The target is a CRM domain-containing protein from Scardovia.

Target sequence: MTDFAQAPREDPTAGNPALPQDGFPQGDTASSPAPHLEPGRVRKPLTKSQIKSLRTLAQPLKPLVIIGKNNVTDAVANQVDQTLEGRELVKVQVLGESDVSSAEAAAALADRLHAAVISVMGKRAVLYRRSRRNDIDHIRLGV

Starting antibody Fv, numbered sequentially along each chain: VH: EVQLQESGPSLVKPSQTLSLTCSVTGDSVTNGLWSWIRKFPGNKLEYMGYILFDGSTYYHPSLKSRISITRDTSKNQHYLQLSSVTTEDTATYYCANTLEGYWGEGTLVTVSA VL: DIVLTQSPATLSVTPGDSVSLSCRASQSVSDYLHWYQQKSHESPRLLIKYASELNSGIPSRFSGSGSGTDFTLSINSVETEDFGMYFCQQLQSSPYTFGGGTKLEIK

The two are predicted to dock like this:
């Protein structure tokens, strides 16, 4: 499998204007209004260094998924989900007919699919999610 | 490194169906947006339509009754069919990914009796 | 359909001149406007994406500006390899459309 681990490039992002807080919210499956514990799963936020590494890996990607006038459809979400499970990174692009910006589409996809928004650049955005599959070469973070 | 190449007949008779193939290397037709554009004599360009990653299509309204864009993901090809052609369909036909700026070399199709 | 009107139809210049080519849309296309160059016997070459983003591999003497309805492609110090046809294309709404082109030719 192609090794994406080695390309120093852009500065890390400092802020997250249309994205979940630093990393992903805890308690995807919070079970009550007075949470005694986070009963679902707990995810660690990506560090600035990890985001920078992912952006470098994402630069040569082409947009696989196109978001048009129907905005973020189930077909879009399913393709993003499958791509994240196979490759852990996906670039999406928004057409002019869409009612959503690339930032809005990325935020909706990240929330729905429990993924991280790595970058938003003009009409394009990049999402990351570690795959649960054991038969792929996982992206190494934190090097 | 991404290459697109059109193939098909250079001469088609009126009332027949024009069928063209775009062969893609260096990228997958299941990624992004793949389109057909034609250039008429006199340098007028017309965006005929496209097929998206999920197989959905868009067609120029003036062509909608006559056009079909399809793909074969196993061959990494996409296709143009334009039915009921007339001499006004004589043009150079390009396949492209206009979001990335990839264009085939173009193929001249003449519609003549 | 959104009509793109390019002017002038033909622009005759000497290498070294700086030029501007105009593209005017019949209604707003925001920044969803691309610029292409097409030389004789070649496929279109994407120069500028989304009104002002220089495409990879394109010389920095090319630049784009504008938004909404009025767009400009600028070439600083035209080189002999720059002669040919230039087209704008809008991608704001379907059907996507092209301008009629500007021919840049040697004076």

All structures and binding effects described here are computed predictions, and none was measured in a laboratory.

Q: How do heavy N31S in CDR-H1 and light Q92K in CDR-L3 compare with the starting design?

A: This variant comes out ahead in the prediction and becomes the reference, the design that further mutations build on. Heavy S31 touches target L64, as the asparagine did. Light K92 keeps the hydrogen bonds to the backbone of target G96 and E97 and now also rests against G96. That closer fit may help, though neither mutation is tested alone.

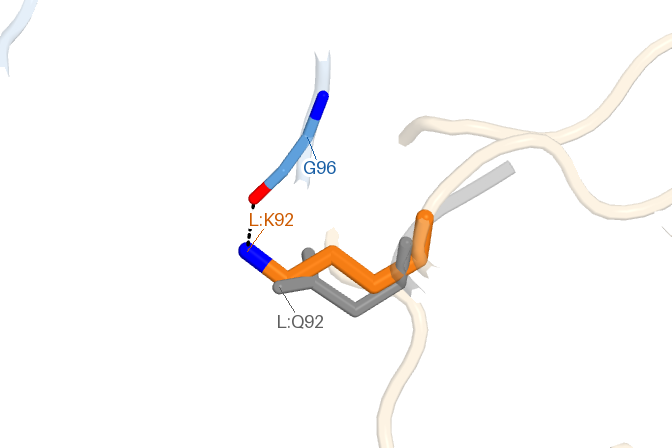
Light Q92K beside target G96, with the old side chain gray, the new one orange and the target blue. These views use one predicted model apiece and draw its polar contacts as dashes; the text counts only contacts that most of the models share.

Q: What happens with light Y50H in CDR-L2 and light Y96R in CDR-L3?

A: The prediction puts them far behind, and the reference stays. Light H50 still touches target K123 but loses the hydrogen bond to target Q93. Light R96 replaces tyrosine's hydrogen bond and packing at target E97 with a salt bridge, and the binder shifts. Pairing opposite charges apparently cannot make up for the lost tyrosines.

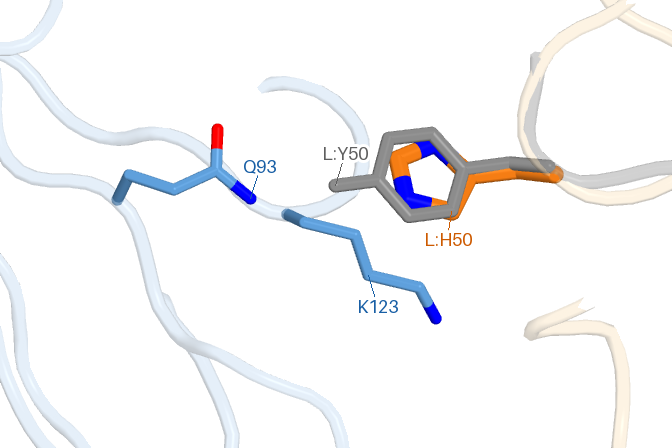
Light Y50H near target Q93 and K123, with the old binder laid onto the new pose.

Q: What about heavy L52N in CDR-H2 with light L91A in CDR-L3?

A: This pair comes out ahead and is carried forward. Where heavy L52 leaned on target I66, asparagine's amide hydrogen-bonds to that residue's backbone, while heavy L99 gains contact with I66. Light position 91 only grazes target G96 before and after. The new hydrogen bond is a plausible cause, but the smaller alanine could also contribute.

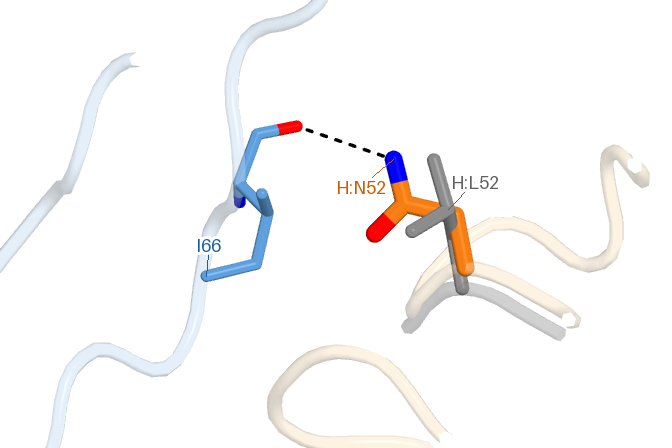
Heavy L52N beside target I66.

Q: How do heavy D27Y and G32Q, both in CDR-H1, fare?

A: They fall behind in the prediction and are dropped. Heavy Y27 lies against target K62, which aspartate hardly reached, and both new residues hydrogen-bond to the backbone of target P63. Heavy Q32 retains glycine's backbone bond to target L64, although the binder moves. The added contacts do not explain the setback.

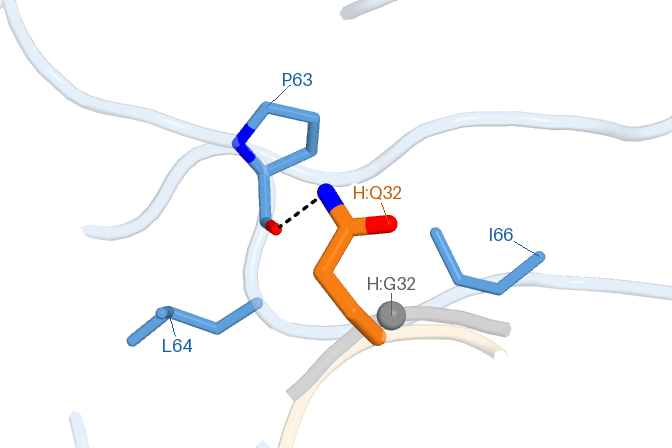
Heavy G32Q with target P63, L64 and I66.

Q: What follows from heavy G32R together with light K49R in the framework?

A: The variant comes out far behind the reference. Heavy R32 keeps the backbone bond to target L64 and adds one to P63, but brings positive charge close to target K62. Light R49, like the lysine before it, sits near the positive target R124. Repulsion may contribute, and since the variant with neutral Q32 also trails, the heavy loop may simply suit glycine.

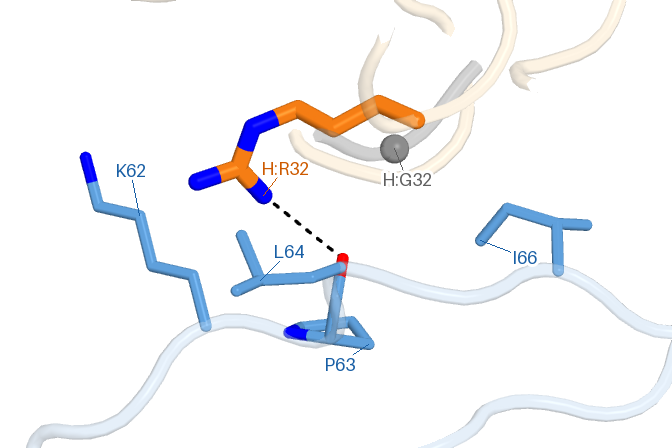
Heavy G32R with target K62, P63, L64 and I66.

Q: Where does reverting heavy S31N and adding heavy E100M in CDR-H3 leave the design?

A: Far behind in the prediction, so neither is kept. Heavy position 31 still meets target L64. Methionine touches target K62 and P63 but cannot form glutamate's salt bridge to target R124, and the pose changes. Removing a negative charge from this basic patch is a likely cost.

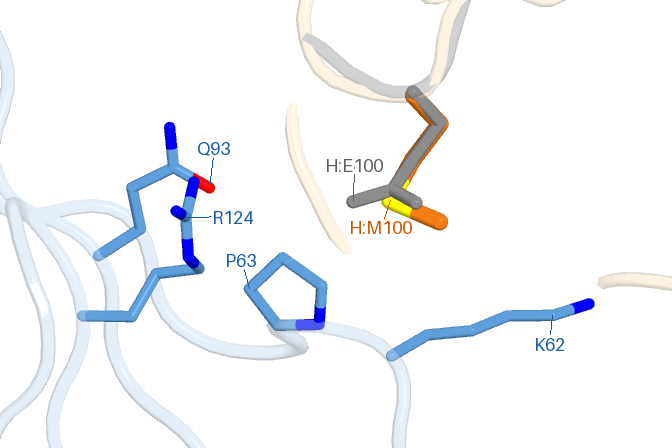
Heavy E100M among target K62, P63, Q93 and R124.

Q: And if heavy S31N is paired with heavy E100P?

A: This also comes out far behind and is discarded. The binder cannot be placed reliably, so its new contacts are unknown. Proline removes the charge that paired with target R124 and restricts the backbone, either of which could unsettle CDR-H3.

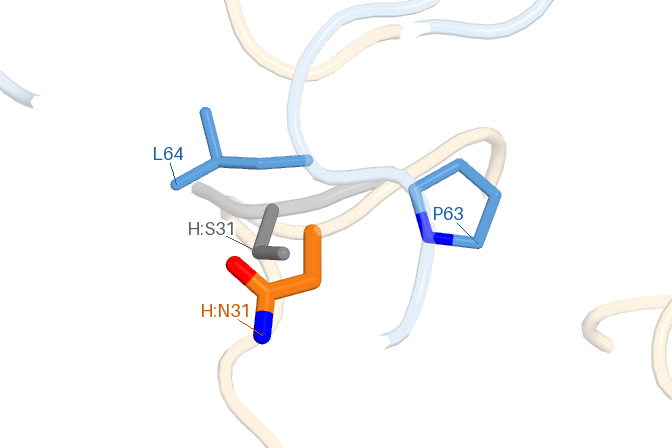
Heavy S31N near target P63 and L64, with the variant laid onto the reference pose.

Q: What is the effect of heavy S31V with light K92S?

A: The variant lands far behind, leaving the reference unchanged. Heavy V31 preserves the contact with target L64. Light S92 only brushes target G96 and E97, giving up lysine's hydrogen bond and packing at G96. Serine may be too short here, and new bonds from heavy D27 and Y102 to target K62 do not compensate.

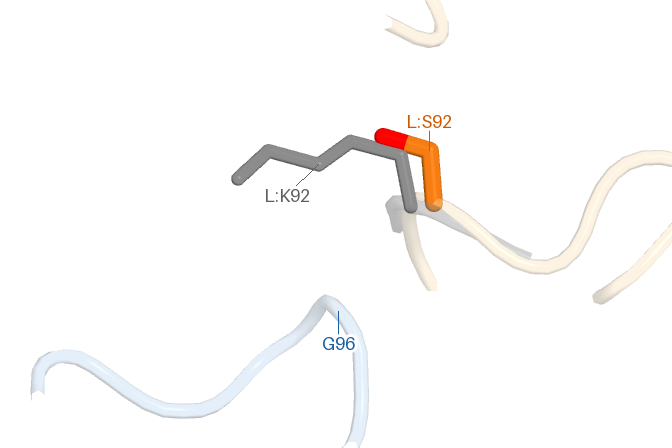
Light K92S beside target G96.

Q: How does the design respond to heavy Y102I in CDR-H3 and light Y96I?

A: It comes out far behind in the prediction, and both are set aside. Heavy I102 scarcely reaches target K62, where tyrosine rested. Light I96 loses the hydrogen bond and packing at target E97, and in the shifted pose light S94 loses its bond to E97 too. Both variants lacking light Y96 trail badly, suggesting that its ring and hydroxyl matter.

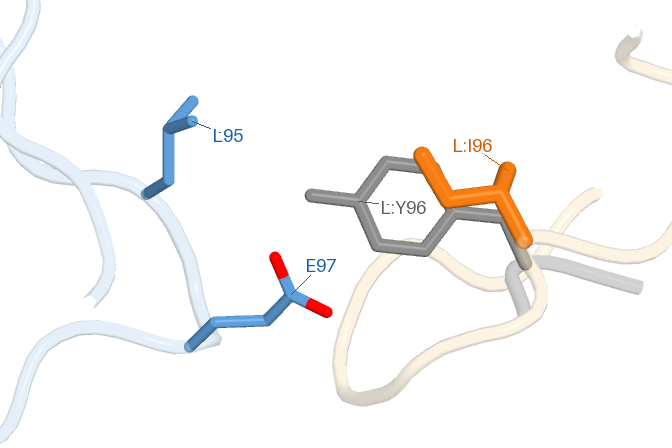
Light Y96I with target L95 and E97.

Q: What do light Y32M in CDR-L1 and light K92S do together?

A: They put the variant far behind, and the reference stands. No dependable pose emerges. In the reference, light Y32 lies across target L95, G96 and K123, while light K92 bonds to the G96 backbone. Flexible methionine may be a poor substitute for that broad ring, but K92S could account for much of the loss.

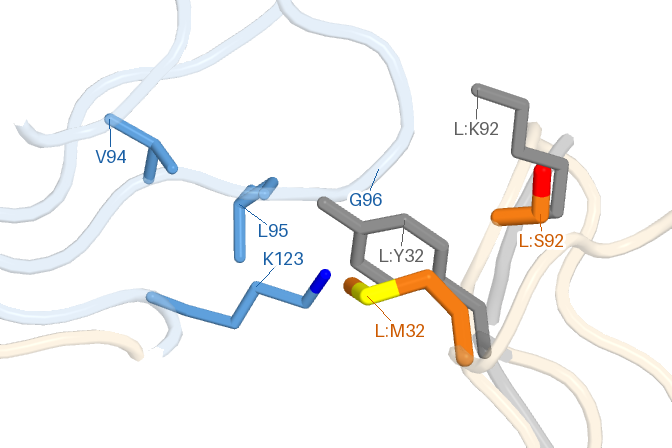
Light Y32M and K92S near target V94, L95, G96 and K123, with the variant laid onto the reference pose.

Q: What comes of heavy Y102T with light S94L in CDR-L3?

A: The pair comes out ahead in the prediction and joins the reference. Heavy T102 gives up tyrosine's contact with target K62, light L94 trades serine's hydrogen bond to target E97 for packing against it, and the binder repositions. These contacts do not clearly explain the gain. Heavy Y102 does appear dispensable, which points toward light Y96I as the cause of the isoleucine pair's loss.

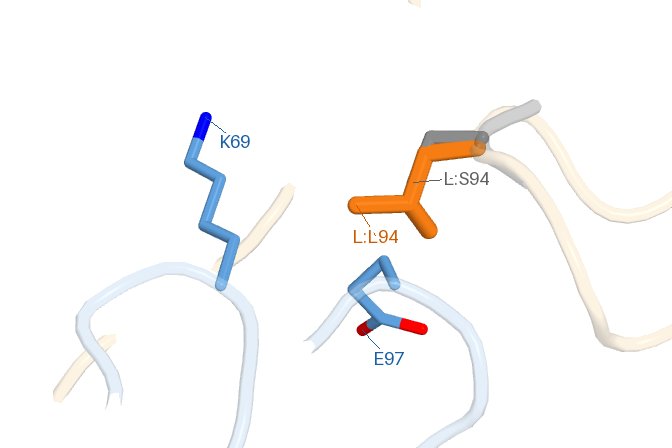
Light S94L near target K69 and E97, with the old binder laid onto the new pose.

Q: How do light K92Q and L94Y compare with this reference?

A: They come out far behind and are not retained. Light Y94 contacts target E97 as leucine did, but the pose moves and light Q92 loses the hydrogen bonds to the backbone of target G96 and E97. A new salt bridge from light E53 to target R124 does not rescue the variant. Glutamine made those backbone bonds in the starting design, so their loss may depend on its surroundings, including the bulkier Y94.

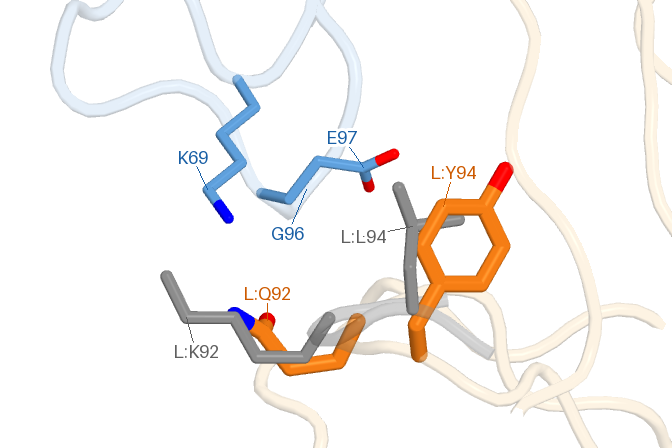
Light K92Q and L94Y with target K69, G96 and E97.

Q: What about heavy Y50N and S56Y, both in CDR-H2?

A: The prediction leaves them far behind, with no trustworthy placement, so the reference holds. Heavy Y50 normally presses against target L95 and hydrogen-bonds to target E97, whereas heavy S56 has no consistent contact. Asparagine probably lacks the reach to replace the ring, though added bulk at position 56 could also interfere.

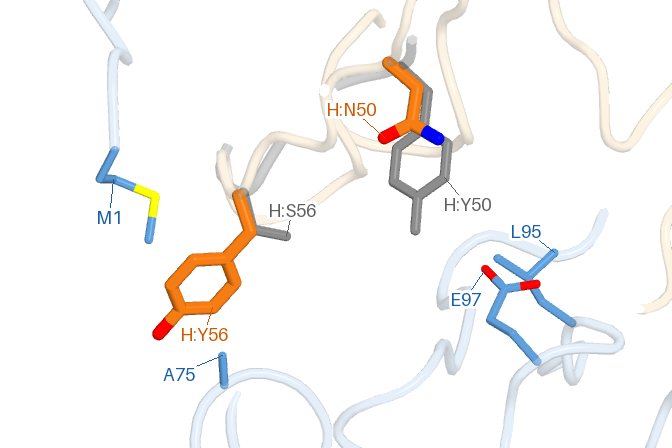
Heavy S56Y and Y50N with target M1, A75, L95 and E97, with the variant laid onto the reference pose.

Q: How does heavy D54W in CDR-H2 fare alongside heavy E100Q?

A: This variant comes out far behind and is dropped, its pose too uncertain to interpret. Tryptophan may crowd target A75, which heavy D54 touches. Heavy E100 contacts target K62 but no longer bridges to target R124 in the reference, so any cost of glutamine may reflect a broader loss of charge attraction.

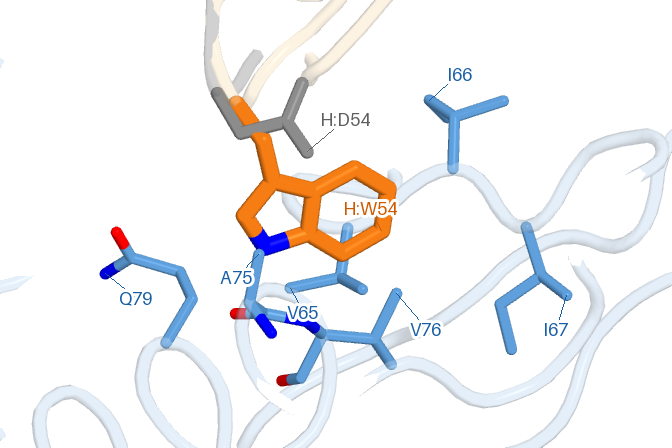
Heavy D54W near target V65, I66, A75, V76 and Q79, with the variant laid onto the reference pose.

Q: What happens with heavy I51L and F53I in CDR-H2?

A: They come out behind in the prediction and are not kept. Heavy position 51 makes no lasting target contact either way. Heavy F53 spans target V65 and I66 on a strand and V76 and Q79 on a helix, whereas isoleucine reaches only L64 and I66. The binder shifts, heavy S31 and G32 release target L64, and heavy D54 leaves target A75. The aromatic ring seems better shaped to bridge strand and helix.

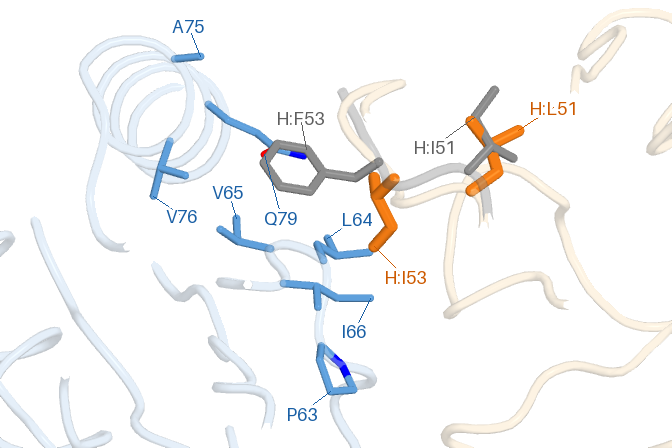
Heavy F53I and I51L with target L64, V65, I66, A75, V76 and Q79.

The best design overall carries heavy N31S, L52N and Y102T with light L91A, Q92K and S94L. It comes out far ahead of the start in the prediction, with a confidently modelled interface.

Final sequence: VH: EVQLQESGPSLVKPSQTLSLTCSVTGDSVTSGLWSWIRKFPGNKLEYMGYINFDGSTYYHPSLKSRISITRDTSKNQHYLQLSSVTTEDTATYYCANTLEGTWGEGTLVTVSA VL: DIVLTQSPATLSVTPGDSVSLSCRASQSVSDYLHWYQQKSHESPRLLIKYASELNSGIPSRFSGSGSGTDFTLSINSVETEDFGMYFCQQAKSLPYTFGGGTKLEIK

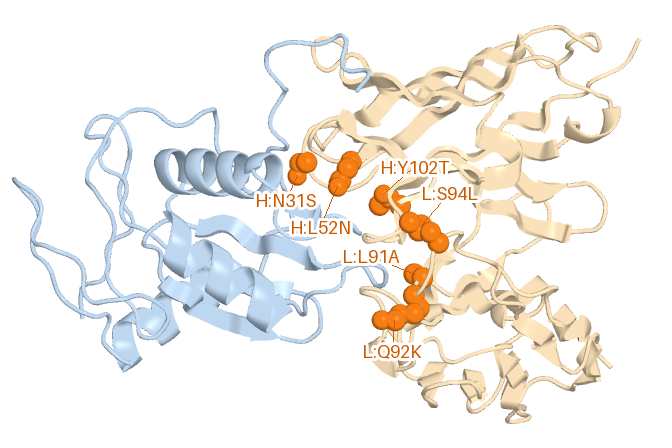
The final complex, with the target pale blue, the binder pale orange and side chains that differ from the start as orange spheres.

The predictions favor a binder that surrounds the target's L95–E97 loop with tyrosines at heavy 50, light 32 and light 96, supported by lysine at light 92 and leucine at light 94. Along target L64–I66, they favor backbone hydrogen bonds from heavy G32 and N52, nonpolar contact from heavy L33 and L99, and an aromatic ring at heavy 53 that reaches the helix. Acidic side chains suit the basic edge, with heavy D27 and E100 near target K62 and light D31 at target K123, while light Y50 hydrogen-bonds to target Q93.

The predictions disfavor large residues at heavy 32 or 54, removing the charge at heavy 100, shortening light K92, and replacing those aromatic residues, although heavy 102 can do without its ring. Because the mutations come in pairs, each single-position preference remains an inference.